Biochemist: Our target is a DUF4410 domain-containing protein from Betaproteobacteria, possibly just one domain of it. The binder, a nanobody, covers a surface where helices meet strands: nonpolar side chains form a greasy patch, with acidic residues and lysines around it. Every structure and every binding outcome we discuss is computed, not measured in a lab. Both chains are numbered sequentially, without an antibody scheme.
Target sequence: MKKNICLMLVMLLAVAGCETMPKQTKSALELQSIQSKEFETSKKVAFAAVLSVLQDVGYTVLSANLDTGLITAKSPTKAGFQLFVGQTMEDIKATAFIEEIVTNRAKVRINLVSSKETSSGHGMKGGYEMPIETPEIYQDIFAKVQQGIFVRKNTQ
Starting binder, our first template: QVQLVESGGGLVQAGGSLRLSCAASRRLNDNYAVAWFRQAPGKEREFVAKITMLTGSTTYGDSVKGRFTISRDNAEYLVYLQMDSLKPEDTAVYYCAASKSFLGFDSSSFYDYWGQGTQVTVSS

Structure prediction before any mutation:
Amino acid sequence: MKKNICLMLVMLLAVAGCETMPKQTKSALELQSIQSKEFETSKKVAFAAVLSVLQDVGYTVLSANLDTGLITAKSPTKAGFQLFVGQTMEDIKATAFIEEIVTNRAKVRINLVSSKETSSGHGMKGGYEMPIETPEIYQDIFAKVQQGIFVRKNTQ
Amino acid sequence: QVQLVESGGGLVQAGGSLRLSCAASRRLNDNYAVAWFRQAPGKEREFVAKITMLTGSTTYGDSVKGRFTISRDNAEYLVYLQMDSLKPEDTAVYYCAASKSFLGFDSSSFYDYWGQGTQVTVSS
């Protein structure tokens, strides 16, 4: 009887303090589909638009290379505290790949990865990285990229 | 420096409806998202819903999907949470929050501005 009460108390505390761990629920093909969009523009114009969008949303550009079409960037790191886990550090890492499929048609893929690191007072460290699978996030980025493309084409 | 003020909380019977409002002190530009979070006693803060300023795209937590609707009125600097088919489990303090980046999704860590909260109590 006392053991069963202790077990229930531990389960209640674990449930009350347990965070939902993000879980990847989309296949690689589904994820690639929501992360990709084609634009009627050159690689150079699309690359500049994507770079500008990442800066506009407050990301720090870590690398950008027009020849390879690769951009890497990250969000500001946010510190926090999570019950039963300890101190947390969160950011979002972005990788963009821009390629010209045919003349005046560029394909953009944006990969967003949510990163969370945890640290206890005893030096124990943990964490996870999960792709962002929310289609609406990618749709909003691509809407802003399209606006950036429109502006650049109209300022010639 | 945005101030957010929630309103519309109160006591409601199970199965009923309630509409929360979040007023921003100024217009939020297209890079922002506004979200609702809730916290019941003894629980962690839970994501409820988000709307982006650029396109009005919406995202919902699994526990409220199909029952709650987030919307906005940019002319009035207002964001609404329509809560239908309310359950006692929906009882919580509801917080409006804003992120300077529409990439602030279901993690409260990415939200820069927070309201004071409004109590919603659903009686059985």
How does this template sit on the target?

Structural biologist: Three binder loops do most of the work. In CDR1, N31 hydrogen-bonds to the target's K144 and the backbone of its D56. In CDR2, T52, T55 and S57 hydrogen-bond to the target's D140, while L54 rests against K144. In CDR3, F102, L103 and F105 cover the target's V57, Y59, I92, I137 and I141. Nearby, F110 lies over K78, E90, D91 and I92, S107 and S109 hydrogen-bond to E90, and D112 forms a salt bridge with K78.

Biochemist: The first candidate is T52D/F110E, one replacement in CDR2 and one in CDR3. What happens?

Structural biologist: It is predicted to bind far worse, so the template stays. T52 had hydrogen-bonded to the target's D140, and F110 had covered I92 and its charged neighbors. The model finds no reliable pose for the pair. A likely reason is charge: both new acids would face acidic target residues.

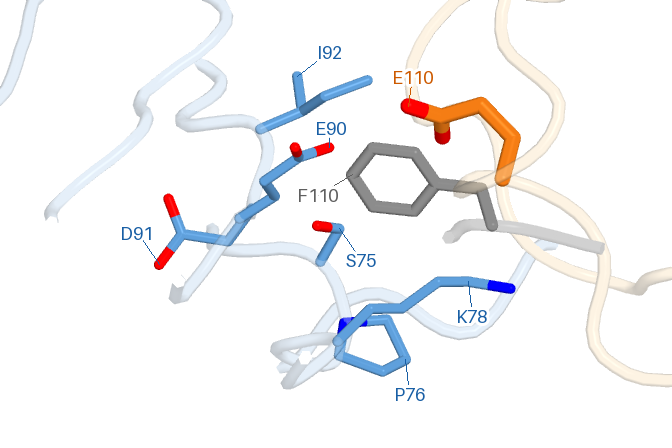
F110E in close-up, with the old side chain gray, the new one orange and target residues including K78, E90, D91 and I92 in blue. Dashes in these pictures mark polar contacts in a single prediction; the description keeps to bonds found in a majority of the models.

Biochemist: Next is T52L/F105D, which puts a greasy side chain in CDR2 and an acid in CDR3.

Structural biologist: Predicted affinity is far lower, and the template is unchanged. T52 loses the hydroxyl that served D140, and F105 had been sitting against the target's I92 and I137. An acid probably suits that nonpolar pair poorly. With no dependable pose, the two effects can't be separated.

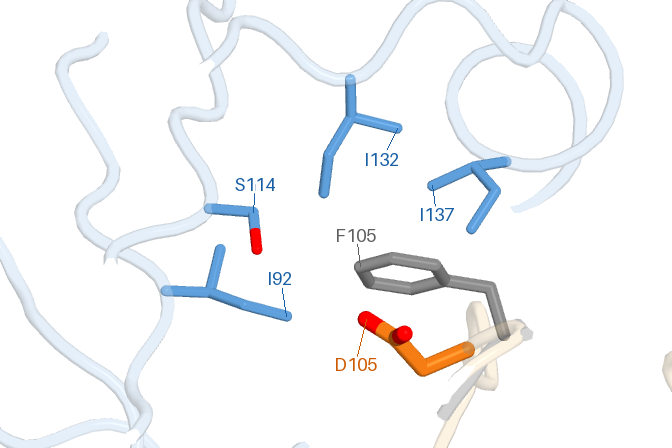
F105D laid onto the earlier design's pose, near the target's I92, I132 and I137.

Biochemist: The third candidate is L54D/F105Q/F110Y. The first is in CDR2, the others in CDR3.

Structural biologist: It scores far below the template, which we keep. L54 had touched the target's K144, where an acid might even have been welcome. F105 had covered I92 and I137, and F110 the K78–I92 strand region. My best inference is that polar glutamine is a poor replacement for phenylalanine on the greasy patch, but the predicted pose is too uncertain to assign blame.

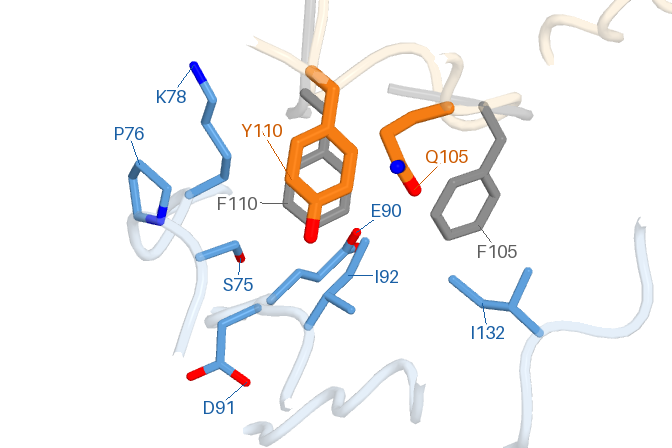
F110Y and F105Q beside target residues including K78, E90, D91, I92 and I132.

Biochemist: Now S101I/S109K, both in CDR3.

Structural biologist: Much worse binding is predicted, so nothing carries forward. S101 had only slight contact with the target's V57, while S109 hydrogen-bonded to E90. Isoleucine near a valine and lysine near a glutamate both look reasonable on paper. The contacts don't explain the drop, and the model offers no trustworthy pose to examine.

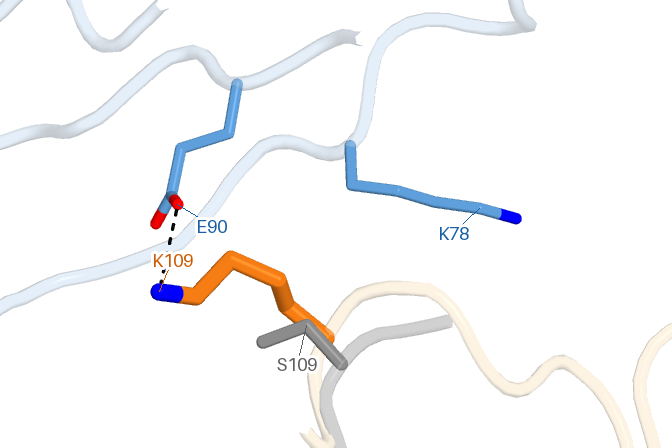
S109K beside the target's K78 and E90.

Biochemist: What about L103F/F110R, again both in CDR3?

Structural biologist: The prediction is again far worse, and the template stands. L103 had nestled against the target's Y59 and I141, and F110 against I92, K78 and two acids. Arginine could attract those acids, but it gives up the nonpolar ring that covered I92, which may matter more. No firm pose emerges, so the part played by L103F is unknown.

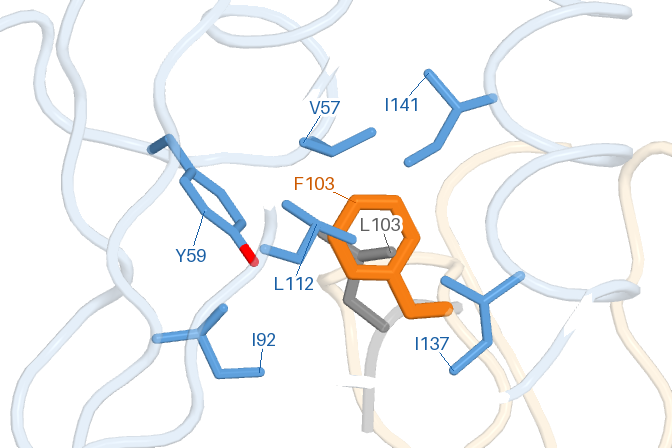
L103F near target residues including V57, Y59, I92, I137 and I141.

Biochemist: F102M/F110E keeps us in CDR3, with methionine replacing one phenylalanine and glutamate the other.

Structural biologist: This candidate is predicted to bind far worse than the template, which remains. F102 had spanned the target's V57, D140 and I141. Methionine is still nonpolar but has no ring. F110E again brings a negative charge towards E90 and D91, a plausible source of repulsion, though the pair was never split and its pose is unresolved.

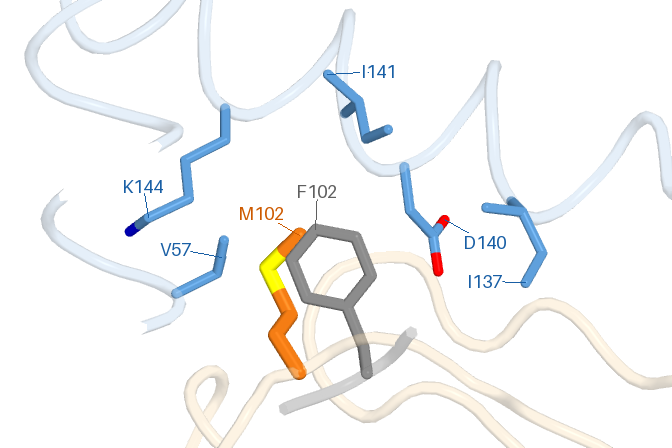
F102M laid onto the earlier design's pose, near the target's V57, D140, I141 and K144.

Biochemist: The next candidate pairs N31S in CDR1 with F102Y in CDR3.

Structural biologist: Predicted affinity falls a long way, and the template holds. N31 had hydrogen-bonded to K144 and to the backbone of D56 on the target; serine is shorter and may not reach both. Tyrosine keeps the ring of F102 but adds a hydroxyl near V57 and I141. Without a convincing pose, neither replacement can be singled out.

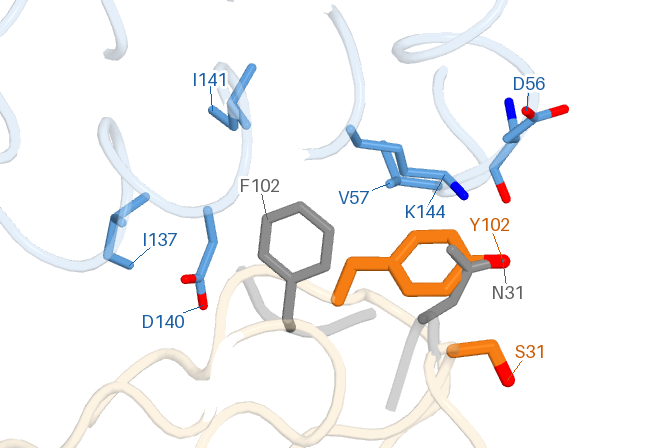
F102Y and N31S laid onto the earlier design's pose, near target residues including D56, V57, D140, I141 and K144.

Biochemist: Then L54F/F110Y: a larger ring in CDR2, and a hydroxyl added to the ring in CDR3.

Structural biologist: It is predicted to bind about as well as the template, so the template is kept. Here the pose is clear. F54 spreads over the target's A143, K144 and Q147, where L54 had met only K144. Y110 still covers K78, D91 and I92, and hydrogen-bonds to the backbone of D91. Elsewhere, binder K50 gains a salt bridge with D140, but N31 loses K144, S57 loses its contact with E136, and L103 loses Y59. Gains and losses seem to cancel.

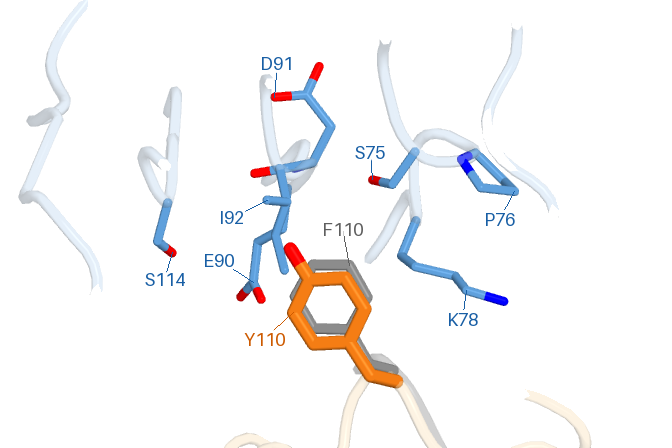
F110Y near target residues including K78, E90, D91 and I92.

Biochemist: T52F/S101F/F110L makes three replacements, one in CDR2 and two in CDR3.

Structural biologist: Far worse, according to the prediction, and the template doesn't change. T52 had hydrogen-bonded to D140, S101 had lightly met V57, and F110 had covered I92 and its neighbors. Phenylalanine at 52 can't replace the lost hydroxyl, which may be part of the problem. The pose is too doubtful to rank the three changes.

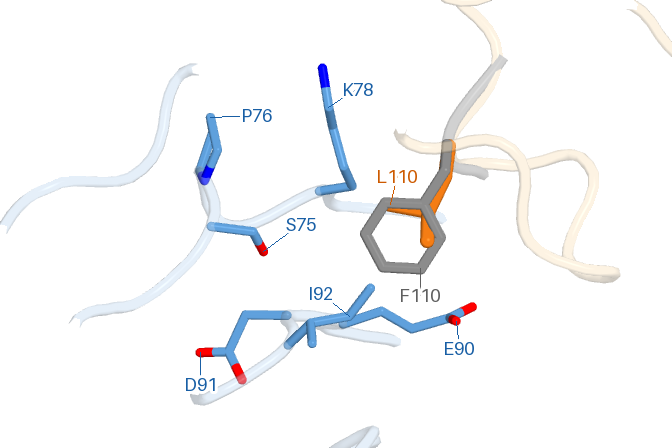
F110L laid onto the earlier design's pose, near the target's K78, E90, D91 and I92.

Biochemist: Another triple: T55N/T59L in CDR2, with F102L in CDR3.

Structural biologist: This one scores far below the template, which we retain. T55 had both touched and hydrogen-bonded to the target's D140, T59 had lain close to T134 and E136, and F102 had covered V57 and I141. Leucine is greasy but lacks the aromatic ring, a possible weakness at 102. No usable pose shows which change does the harm.

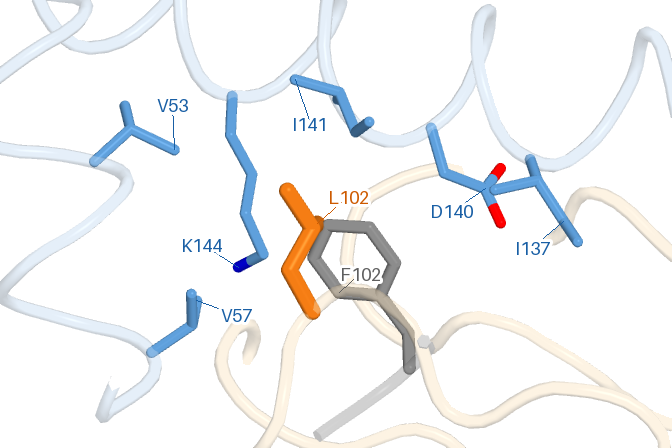
F102L near target residues including V57, D140, I141 and K144.

Biochemist: N31T/T52S swaps one small polar residue for another in both CDR1 and CDR2.

Structural biologist: It is predicted to bind far better, and it becomes the new template. S52 keeps the hydrogen bond to the target's D140, as its hydroxyl allows, though it loses some of threonine's contact. T31 gives up N31's hydrogen bonds to K144 and the D56 backbone and has no lasting contact of its own. The listed contacts therefore don't account for the large gain, and the two replacements weren't tested apart.

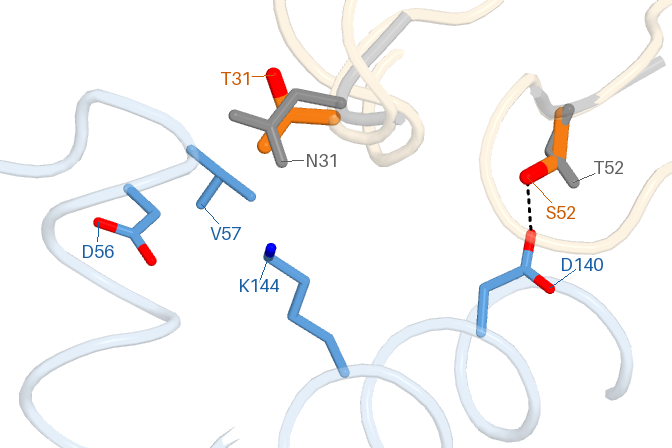
N31T and T52S near the target's D56, V57, D140 and K144.

Biochemist: On that template, the next candidate is S57V in CDR2 with S107D in CDR3.

Structural biologist: Predicted binding is far worse, so the T31/S52 template stays. S57 had touched the target's E136 and hydrogen-bonded to D140, which valine's side chain can't do. S107 had hydrogen-bonded to E90, where an aspartate would probably be repelled. The model gives no secure pose for the pair.

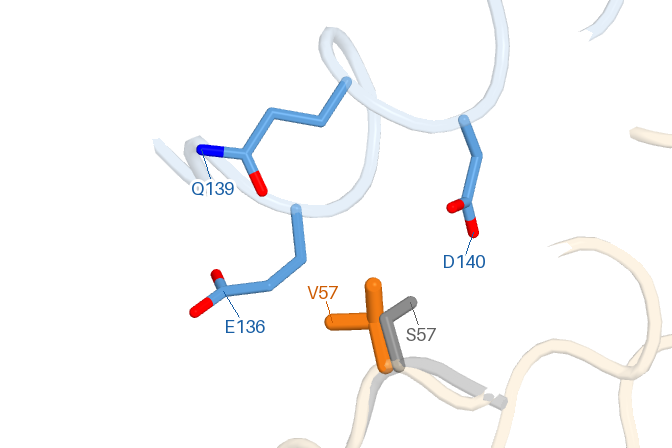
S57V laid onto the earlier design's pose, near the target's E136, Q139 and D140.

Biochemist: T59K/F105L puts a lysine in CDR2 and a smaller greasy residue in CDR3. In this template, T59 touches E136, and F105 touches I132 and I137.

Structural biologist: The prediction is far worse, and the template is kept, although this time the pose is readable. K59 hydrogen-bonds to the target's T134 but no longer has its contact with E136. L105 touches I92 and I132 but loses I137. Leucine's lack of a ring may weaken the greasy contact, yet these modest shifts hardly explain so large a drop.

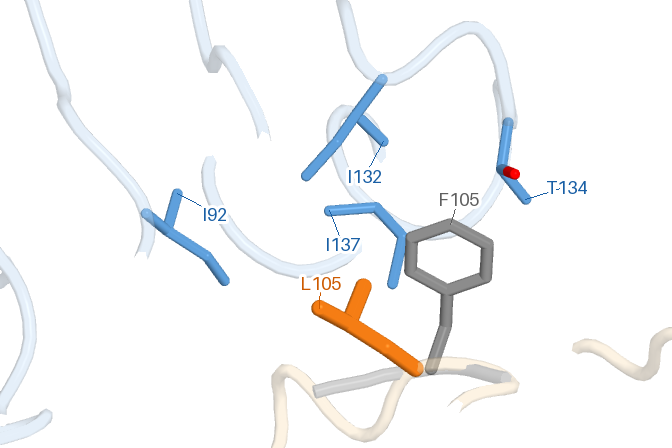
F105L near the target's I92, I132, T134 and I137.

Biochemist: K100E/L103I is next, with both replacements in CDR3.

Structural biologist: It is predicted to bind better, so this pair joins the template. L103 had touched V57 and I141; I103 reaches V57, Y59, I92, I137 and I141 on the target. A nonpolar, branched side chain plausibly suits that greasy pocket. Residue 100 has no lasting contact before or after, so its share of the gain is unclear.

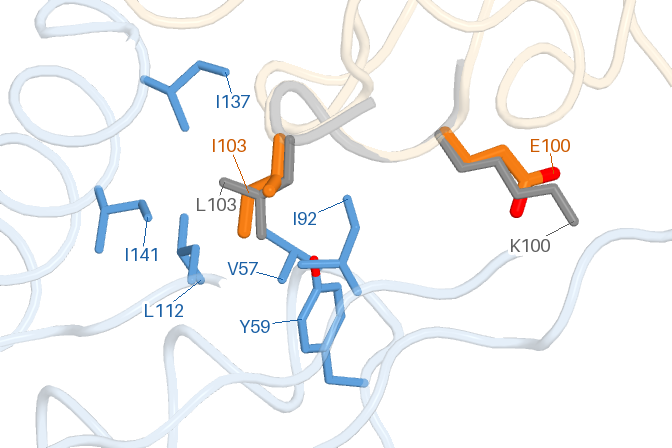
L103I and K100E near target residues including V57, Y59, I92, I137 and I141.

Biochemist: T55S/T59K returns to CDR2.

Structural biologist: Much lower affinity is predicted, leaving the template as it was. T55 had touched and hydrogen-bonded to the target's D140, and T59 had touched E136. Serine keeps the hydroxyl but loses a methyl group, perhaps weakening the contact. Lysine's opposite charge to E136 brings no predicted benefit. With the pose unsettled, the cause stays open.

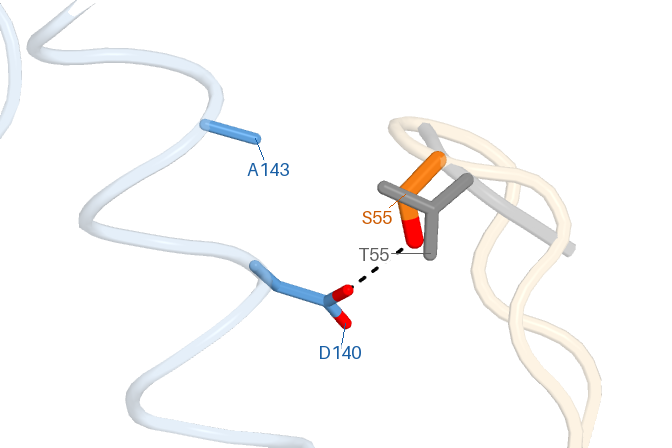
T55S beside the target's D140 and A143.

Biochemist: How about D30Q in CDR1 with D112Y in CDR3? In this template, D30 pairs with the target's K144, and D112 with K78.

Structural biologist: It is predicted to bind far worse, and the template survives intact. Both replacements remove a negative charge that had formed a salt bridge with a target lysine. Losing those attractions is a reasonable explanation, but no clear pose confirms it or divides the cost.

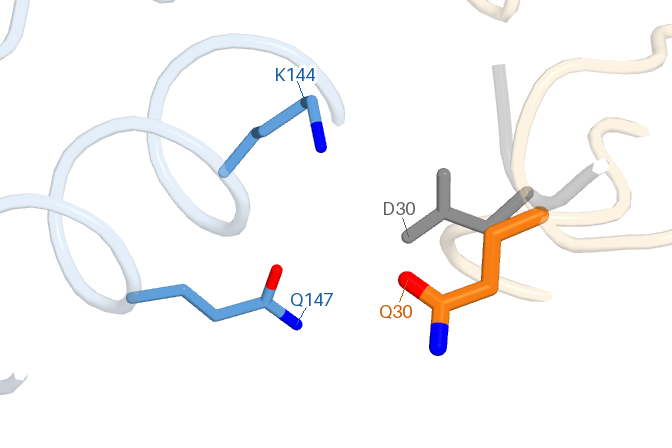
D30Q laid onto the earlier design's pose, near the target's K144 and Q147.

Biochemist: S101V/I103V places two valines in CDR3.

Structural biologist: This scores far below the template, which stays. V103 keeps only Y59 of the five target residues that I103 touched, as might follow from its smaller size. V101 has a weaker hold on V57 than S101 had. Further away, D30 loses its salt bridge with K144, and the framework residue E44 loses its contacts with the target's L83.

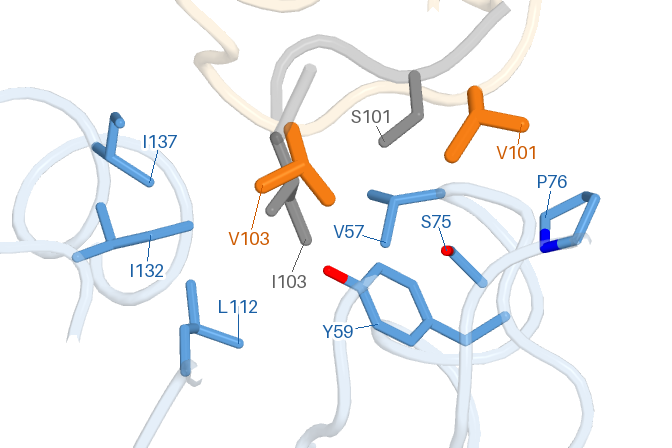
I103V and S101V near target residues including V57, Y59, I132 and I137.

Biochemist: And L54I/G104A/S109A, with one replacement in CDR2 and two in CDR3?

Structural biologist: Predicted binding is better, and all three are carried forward. I54 keeps L54's contact with the target's D140 but loses K144. A104 lightly meets I137, where G104 had no lasting contact. A109 gives up the hydrogen bond to E90 and only grazes K78 and E90. F105 trades I132 for T134, and I103 loses V57. The contacts don't clearly explain the gain, and no single replacement can claim it.

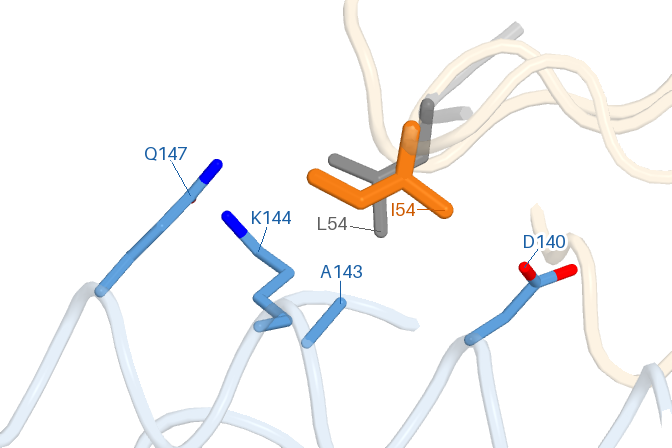
L54I near the target's D140, A143, K144 and Q147.

Biochemist: That completes the series. Which design stands as the overall best?

Structural biologist: The last candidate, carrying N31T, T52S, L54I, K100E, L103I, G104A and S109A. It is predicted to bind far better than the starting design, with a confident modelled interface.
Final design: QVQLVESGGGLVQAGGSLRLSCAASRRLNDTYAVAWFRQAPGKEREFVAKISMITGSTTYGDSVKGRFTISRDNAEYLVYLQMDSLKPEDTAVYYCAASESFIAFDSSAFYDYWGQGTQVTVSS

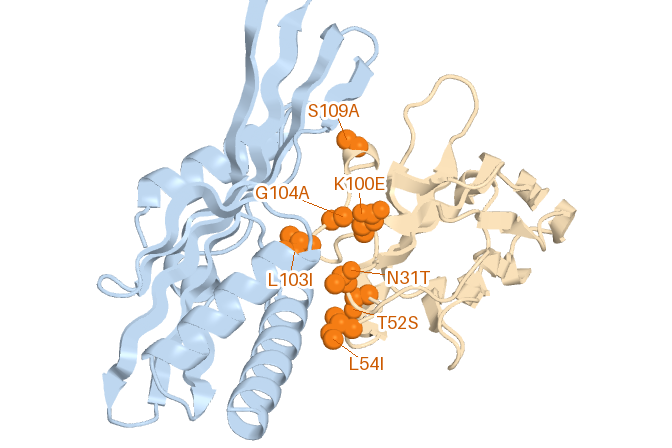
The whole final complex, with the target pale blue, the binder pale orange and the side chains that differ from the start shown as orange spheres.

Biochemist: So what does this target want from a binder?

Structural biologist: The predictions favor three things.

First, nonpolar side chains on the greasy patch. F102, I103 and F105 cover V57, Y59, I137 and I141, and F110 covers I92. No candidate that changed F102 or F105 held up, even with other nonpolar residues, though each carried other replacements too. At 110, glutamate, arginine and leucine all appeared in losing candidates; tyrosine appeared in one losing candidate and one that matched the template. At 103, isoleucine looks best, while phenylalanine and valine came in losing pairs.

Second, small hydroxyl residues facing the helix acids. S52, T55 and S57 hydrogen-bond to D140. Aspartate, leucine and phenylalanine at 52 all came with large predicted losses, whereas serine came with a large gain. T55 and T59 are best left alone, as is S101 beside V57.

Third, charges that complement the target's: D30 towards K144 and D112 towards K78. Avoid adding acids near E90, D91 and D140. S107 keeps a hydrogen bond to E90, but S109's proved dispensable in a winning combination, while lysine there came with a loss.

Since every candidate combined replacements, these are leads to test one at a time, not settled rules.